# Interface edits in an antibody Fv designed against a DUF4174 protein

Target, a DUF4174 domain-containing protein from Flavobacteriaceae: MGIGTMNSQAQSLGTLKWQNRIIILMDAAGDTQVRNAQLAAFKAVESELQERDLLIFCYNGRQLLNQDLTLSSYKIFGVDELSFQGVILLGKDGGVKLKEPFPVAPQRIFTLIDGMPMRRAELKRSGKH

Starting Fv: VH: EVQLQQSGAELVKPGASVKLSCTASGFTFTSDITHWVKQRPEQGLEWIGRINLKSGETKYDPKFQGKATITADTSSNSAYLQLSSLTSEDTAVYYCSRDRLFIGPAYWGQGTLVTVSA VL: DIQMTQSPSSLSASLGGKVTITCKASQDVDTGLAWYQHKPGKGPRLLIHYASELEPGIPSRFSGSGSGRDYSFSISNLEPEDIATYYCLQVYQLLTFGGGTKLEIK

Computed backbone of the complex, before any changes:
Amino acid sequence: MGIGTMNSQAQSLGTLKWQNRIIILMDAAGDTQVRNAQLAAFKAVESELQERDLLIFCYNGRQLLNQDLTLSSYKIFGVDELSFQGVILLGKDGGVKLKEPFPVAPQRIFTLIDGMPMRRAELKRSGKH
Amino acid sequence: EVQLQQSGAELVKPGASVKLSCTASGFTFTSDITHWVKQRPEQGLEWIGRINLKSGETKYDPKFQGKATITADTSSNSAYLQLSSLTSEDTAVYYCSRDRLFIGPAYWGQGTLVTVSA
Amino acid sequence: DIQMTQSPSSLSASLGGKVTITCKASQDVDTGLAWYQHKPGKGPRLLIHYASELEPGIPSRFSGSGSGRDYSFSISNLEPEDIATYYCLQVYQLLTFGGGTKLEIK
């Protein structure tokens, strides 16, 4: 075991496992109009994102960006950029739970998450069903 | 279970070409990226290149430029590796591998032996 | 081009023991590094990604660590099925394998 403490800079996205679910808006082709519409749809429901521990990132084909479109300290890896333009949802286990082209309604994401065993356990502990 | 099935062993003469196949089956993959990897006898693994099965975009290690051509058939979920102008240096086992999104090569075929012999 | 220097090239150890394998990258690969097990007649098997994250179903006696240019991989409580060749792979920029480490158990 050798998990080092990062002193400030780049982190792998995997360090968020077991803490957050992750939405990545993939837009390697740089068509920011469609990506920005999708992002705005998610920003309109921010409390429901927070309830589900969801973080939003954007990938522009070169860099991972935070929700505010600034350069993220988190990185994604694997081979090169993807040509896919759409929404990717990662569960708290880091697994891909959804990969769909833009647009994706936020309620689609919430319904999917709320049916997952880990989410139902979270709801029981909080007294929500 | 995810499986990558590769074509059978090849015995070919120097100067010829060969085309190897890799077909995926099982559950839906999250990445469109398929890699080809070479292992010569008693040697390590070498990355040849990769293709995005959906877009057809390729990238190659410079050492394999002009030697290898990677193609795909999206409808059959297959990738192909063509090796041209074969020499004894091309005698190797060739593996295909499919990415898991954001992770890299995660699913592997069983390998195809290519033997180049006069 | 990123070069990966893997050490040692071969290793012999006793059942129940521990071994450590290292990879050094020619430049910072920012934990974009994976470890694979390769046995004859089979395709490689992914063990660890992001330098230290164990794949589902891989026993916890396998571990990885490191950052920047320097990475380590260890197997504790060695078992007979661990006889294999092990490779690091950087996935930061294109892909580069280390030279491999052949593990034998006495």

Binder residues carry the prefix H: (heavy chain) or L: (light chain), target residues carry none, and numbering is sequential along each chain. All structures and outcomes were computed, and none was confirmed by experiment.

The site comprised a hydrophobic patch with polar and charged surroundings. In CDR-H3, H:F102 lay against I24, M26, I76, I88 and L90, and H:L101 against I88 and V96. A target loop presented F77 to L:Y50 and L:Y92, and D80 to H:R50 and H:K59. Each mutant was made from and compared with the best design so far, called the template.

## 1. L:T31Y

L:T31 in CDR-L1 only grazed S12 and F77. According to the structural model, tyrosine decreased binding. The mutant could not be placed reliably on the target, so no contacts explained the loss, and the template stood.

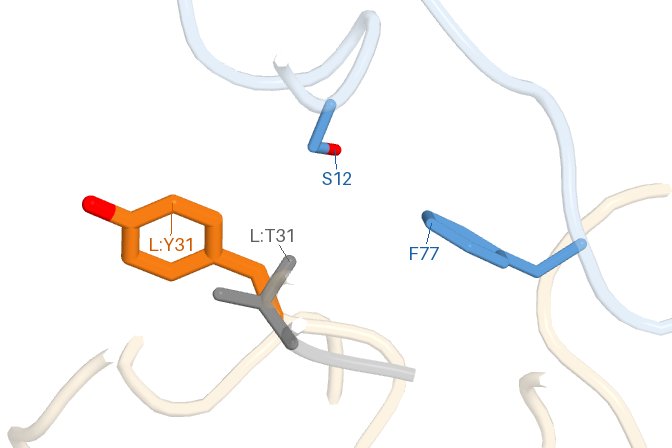
L:T31Y near S12 and F77, with the old side chain in gray, the new one in orange and target residues in blue. Here and below, any dashes link polar atoms that lie close in one sampled model; the description keeps to bonds found in a majority of the models.

## 2. H:S55N + L:E53L + L:Y92L

H:S55 in CDR-H2 brushed S83, L:E53 in CDR-L2 touched G14 and formed a salt bridge with K17, and L:Y92 in CDR-L3 rested on F77. With the template as the baseline, the combination lowered predicted affinity and was dropped. Its binding geometry was uncertain. Removing the salt bridge or the aromatic contact may have mattered, but no edit was isolated.

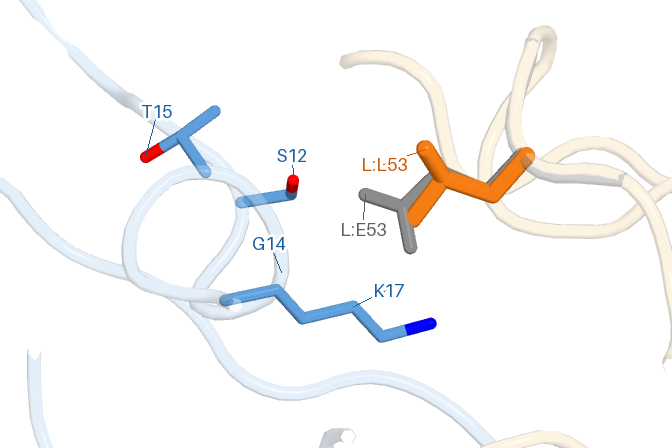
L:E53L, overlaid on the template's pose, with S12, G14, T15 and K17.

## 3. H:D99G

H:D99 in CDR-H3 had no persistent target contact. The glycine mutant was predicted to underperform the template and was discarded. No dependable pose emerged, although simply removing the acidic side chain appeared unhelpful, perhaps because glycine loosened the loop.

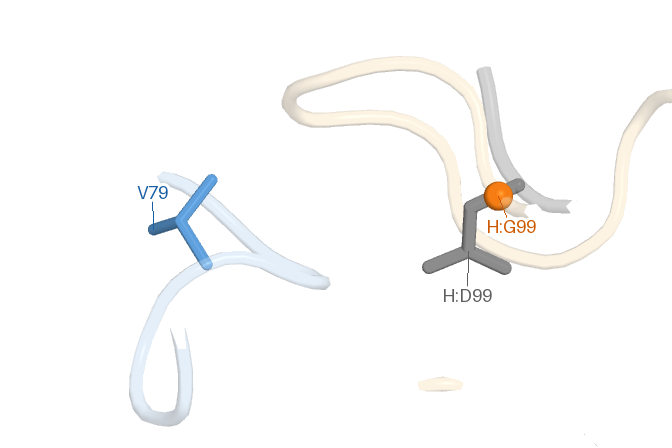
H:D99G beside target V79.

## 4. L:E53F

This edit put an aromatic ring in place of the glutamate that met G14 and K17. Against the template, the mutant lost on predicted affinity and was set aside. Its placement was unresolved. Phenylalanine cannot form a salt bridge with K17 and presumably offered too little in exchange.

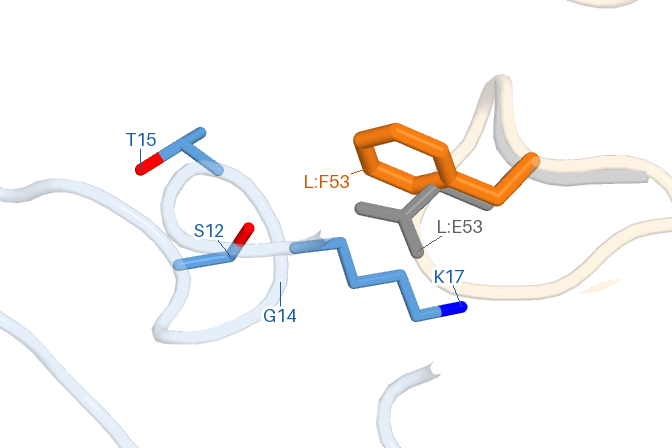
L:E53F, superimposed on the template's pose, with S12, G14, T15 and K17.

## 5. H:D99K

Lysine reversed the charge of H:D99, which lacked a steady partner on the target. The predicted outcome was a loss of affinity, leaving the template unchanged. Without a trustworthy pose the cause remained open, but a long, positive side chain seemed a poor substitute.

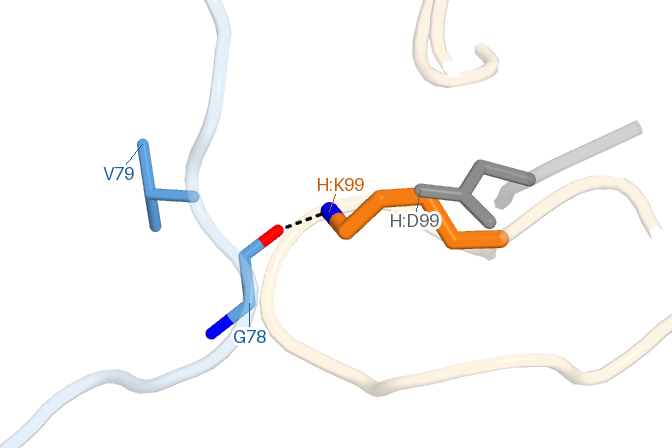
H:D99K beside target G78 and V79.

## 6. L:G32H + L:H49Y + L:Y50F

L:G32 in CDR-L1 lightly touched F77, framework residue L:H49 skimmed K17, and L:Y50 in CDR-L2 lay against S12 and F77. In the model, these edits greatly decreased binding and were rejected. The interface was poorly defined. Added bulk or the missing L:Y50 hydroxyl could have contributed, but their effects were inseparable.

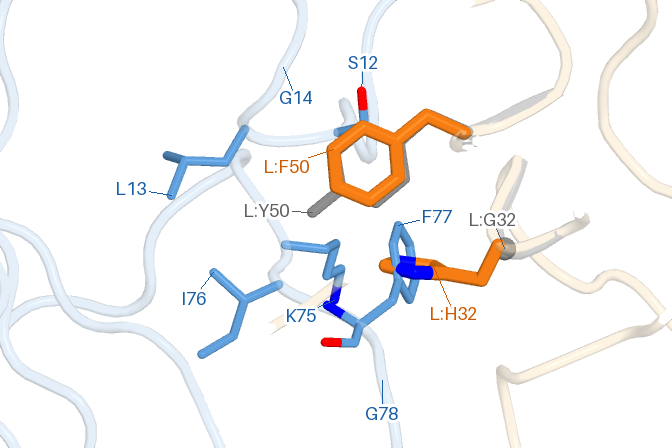
L:Y50F and L:G32H, overlaid on the template's pose, with S12 to G14 and K75 to G78.

## 7. L:E53W

Tryptophan, the largest side chain, replaced the glutamate next to G14 and K17. Relative to the template, it lowered predicted affinity and was not kept. Its contacts could not be assigned with confidence. As with phenylalanine, aromatic surface apparently failed to compensate for the lost charge pair.

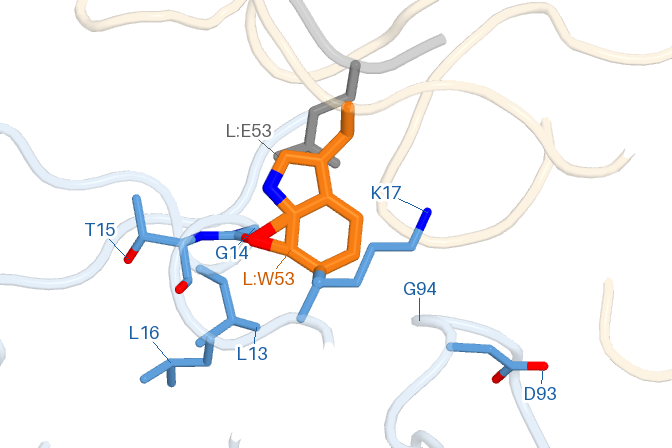
L:E53W with target L13 to K17, D93 and G94.

## 8. H:D99F

Phenylalanine replaced the CDR-H3 aspartate, which made no lasting target contact. The mutant was predicted to outbind the template and became the new one.

The ring settled against G78 and D80. H:H35 gained a hydrogen bond to D80, H:R50 bonded to the D80 backbone, and H:F29 reached L98, while H:L101 left I88 and L:E53 left G14. Because glycine and lysine had also removed the negative charge, the gain probably came from the ring's packing rather than from charge removal alone.

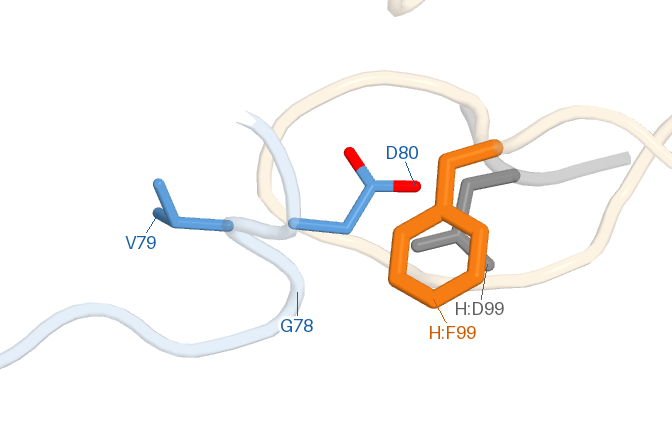
H:D99F with target G78, V79 and D80.

## 9. H:G104H

H:G104 in CDR-H3 made only marginal contact with G78. Against the template, the histidine mutant lost heavily on predicted affinity and was dropped.

Histidine found no stable target partner. Hydrogen bonds from H:S31 and H:H35 to D80 disappeared, as did the backbone bond from H:D32 to E81. Recovery of the H:R50 salt bridge to D80 and the L:E53 contact with G14 did not compensate. Glycine's small size or flexibility may have helped the heavy chain seat against the acidic loop.

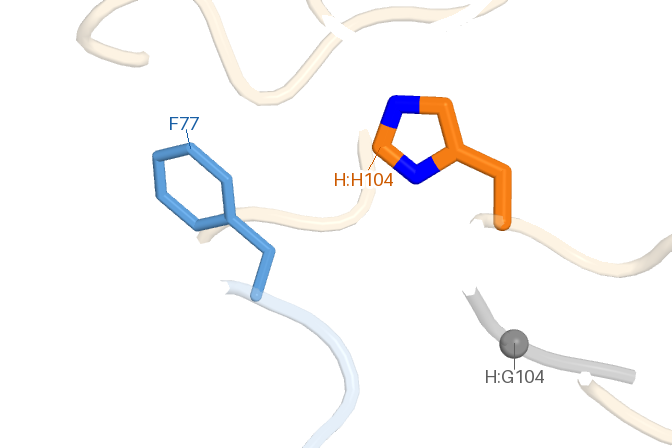
H:G104H near target F77.

## 10. H:F102W

In the template, H:F102 nestled among I24, M26, I76, V79, I88 and L90 and shared a backbone hydrogen bond with G78. The prediction for tryptophan was a large loss of affinity, so phenylalanine stayed. No reliable complex was obtained, but the larger ring may have been too bulky for this hydrophobic pocket.

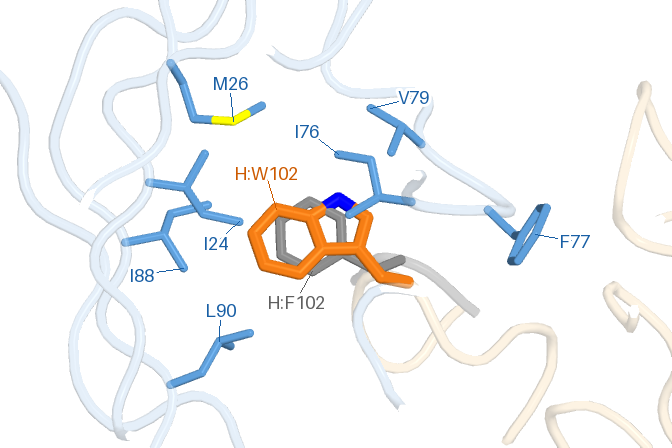
H:F102W with target I24, M26, I76, F77, V79, I88 and L90.

## 11. H:I103N

H:I103 in CDR-H3 grazed F77 and G78. According to the model, asparagine decreased binding, and the edit was not retained.

H:N103 formed a backbone hydrogen bond with F77, and H:L101 regained I88. However, H:F102 lost its M26 contact and its backbone bond with G78. The new bond seemed to come at the cost of the neighboring phenylalanine's fit.

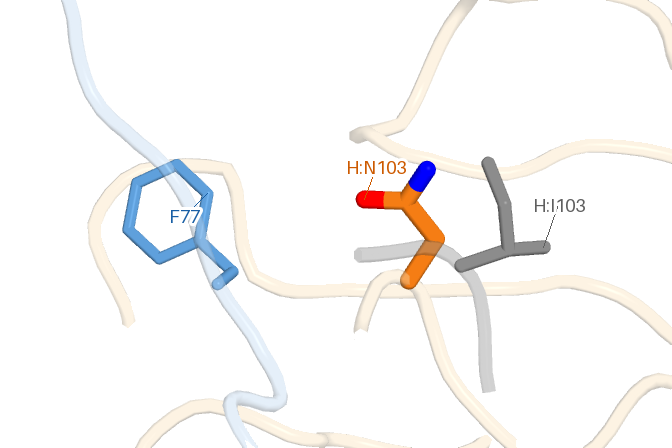
H:I103N beside target F77.

## 12. H:F102M + H:G104L + L:T31E

H:F102 occupied the hydrophobic pocket, while H:G104 and L:T31 brushed G78 and F77, respectively. Compared with the template, the combination sharply lowered predicted affinity and was discarded. Its pose was uncertain. Losing the ring or enlarging the glycine would be consistent with mutants 9 and 10, but neither could be singled out.

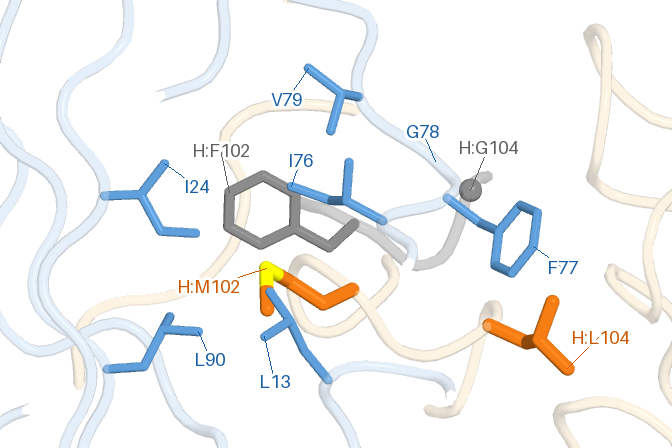
H:F102M and H:G104L with target L13, I24, I76 to V79 and L90.

## 13. H:D32Y

H:D32 in CDR-H1 formed a salt bridge with K99. It also touched E81 and made a backbone hydrogen bond to it, bringing like charges close together. The tyrosine mutant was predicted to outbind the template by a wide margin and replaced it.

H:Y32 kept the bond and the packing with E81 but gave up the salt bridge. L:D30 and L:T31 gained hydrogen bonds to K75, and H:L101 exchanged contact with K99 for I88. Relief of the repulsion from E81, together with a broader packing surface, probably outweighed the lost charge pair.

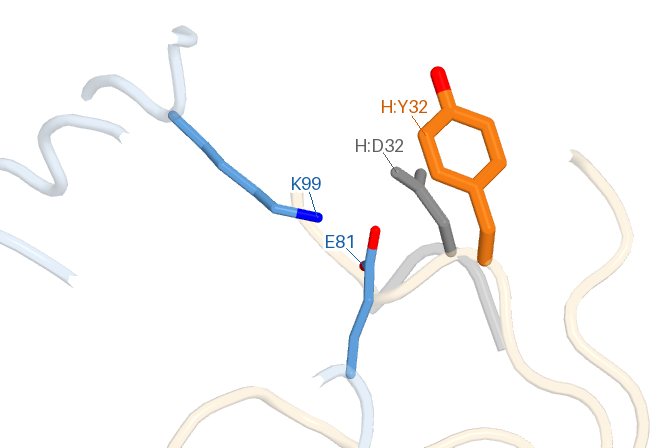
H:D32Y with target E81 and K99.

## 14. H:L101T + L:T31Y + L:E53L

H:L101 lay against I88 and V96, while L:T31 and L:E53 hydrogen-bonded to K75 and S12, respectively. Against the template, this mutant won on predicted affinity and was carried forward.

The Fv shifted on the target. H:T101 touched and hydrogen-bonded to E81, L:Y31 rested on G14 and K17, and L:L53 met D93. H:S31 gained hydrogen bonds with L82 and S83, H:I33 reached L82, and H:F29 left V96, K97 and L98. L:T31Y had fared worse alone, as had L:E53L in another combination, so their value may have depended on the new pose. No single edit could be credited.

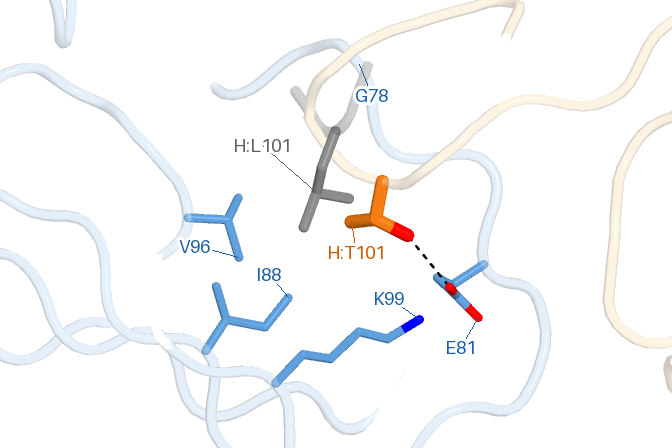
H:L101T with target G78, E81, I88, V96 and K99.

## Best design and what the predictions favored

The best design carried H:D32Y + H:D99F + H:L101T + L:T31Y + L:E53L. Its interface was modelled with confidence, and its predicted binding far exceeded that of the starting Fv.

Final Fv: VH: EVQLQQSGAELVKPGASVKLSCTASGFTFTSYITHWVKQRPEQGLEWIGRINLKSGETKYDPKFQGKATITADTSSNSAYLQLSSLTSEDTAVYYCSRFRTFIGPAYWGQGTLVTVSA VL: DIQMTQSPSSLSASLGGKVTITCKASQDVDYGLAWYQHKPGKGPRLLIHYASLLEPGIPSRFSGSGSGRDYSFSISNLEPEDIATYYCLQVYQLLTFGGGTKLEIK

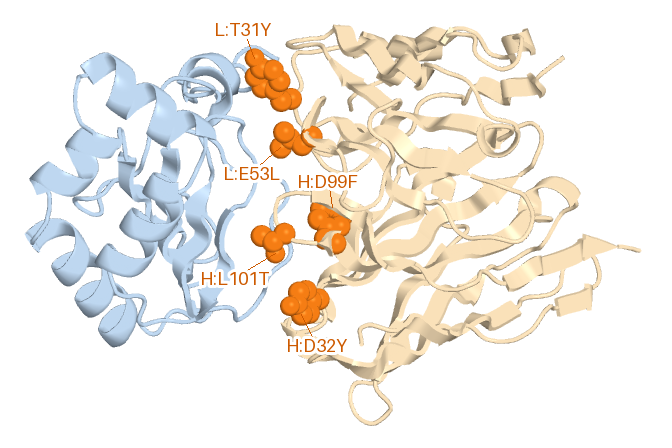
The final complex, with the target in pale blue, the binder in pale orange and side chains that differ from the start as orange spheres.

The predictions favored a CDR-H3 anchored by phenylalanines, with H:F102 among I24, I76, V79, I88 and V96, and H:F99 against G78 and D80. Around the acidic D80 and E81, they favored uncharged side chains able to pack or hydrogen-bond, as H:Y32, H:I33, H:H35 and H:T101 did. H:S31, H:N52 and H:K54 extended the interface to L82.

On the light chain, L:D30, L:V91 and L:Y92 surrounded F77, tyrosines L:Y31 and L:Y50 lay against K17, and L:L53 covered D93. Support for H:T101, L:Y31 and L:L53 applied only to the set.

The predictions argued against tryptophan in place of H:F102, bulk at H:G104, asparagine in place of H:I103, glycine or charge at H:99, an acid at H:32, and a lone aromatic substitution at L:53.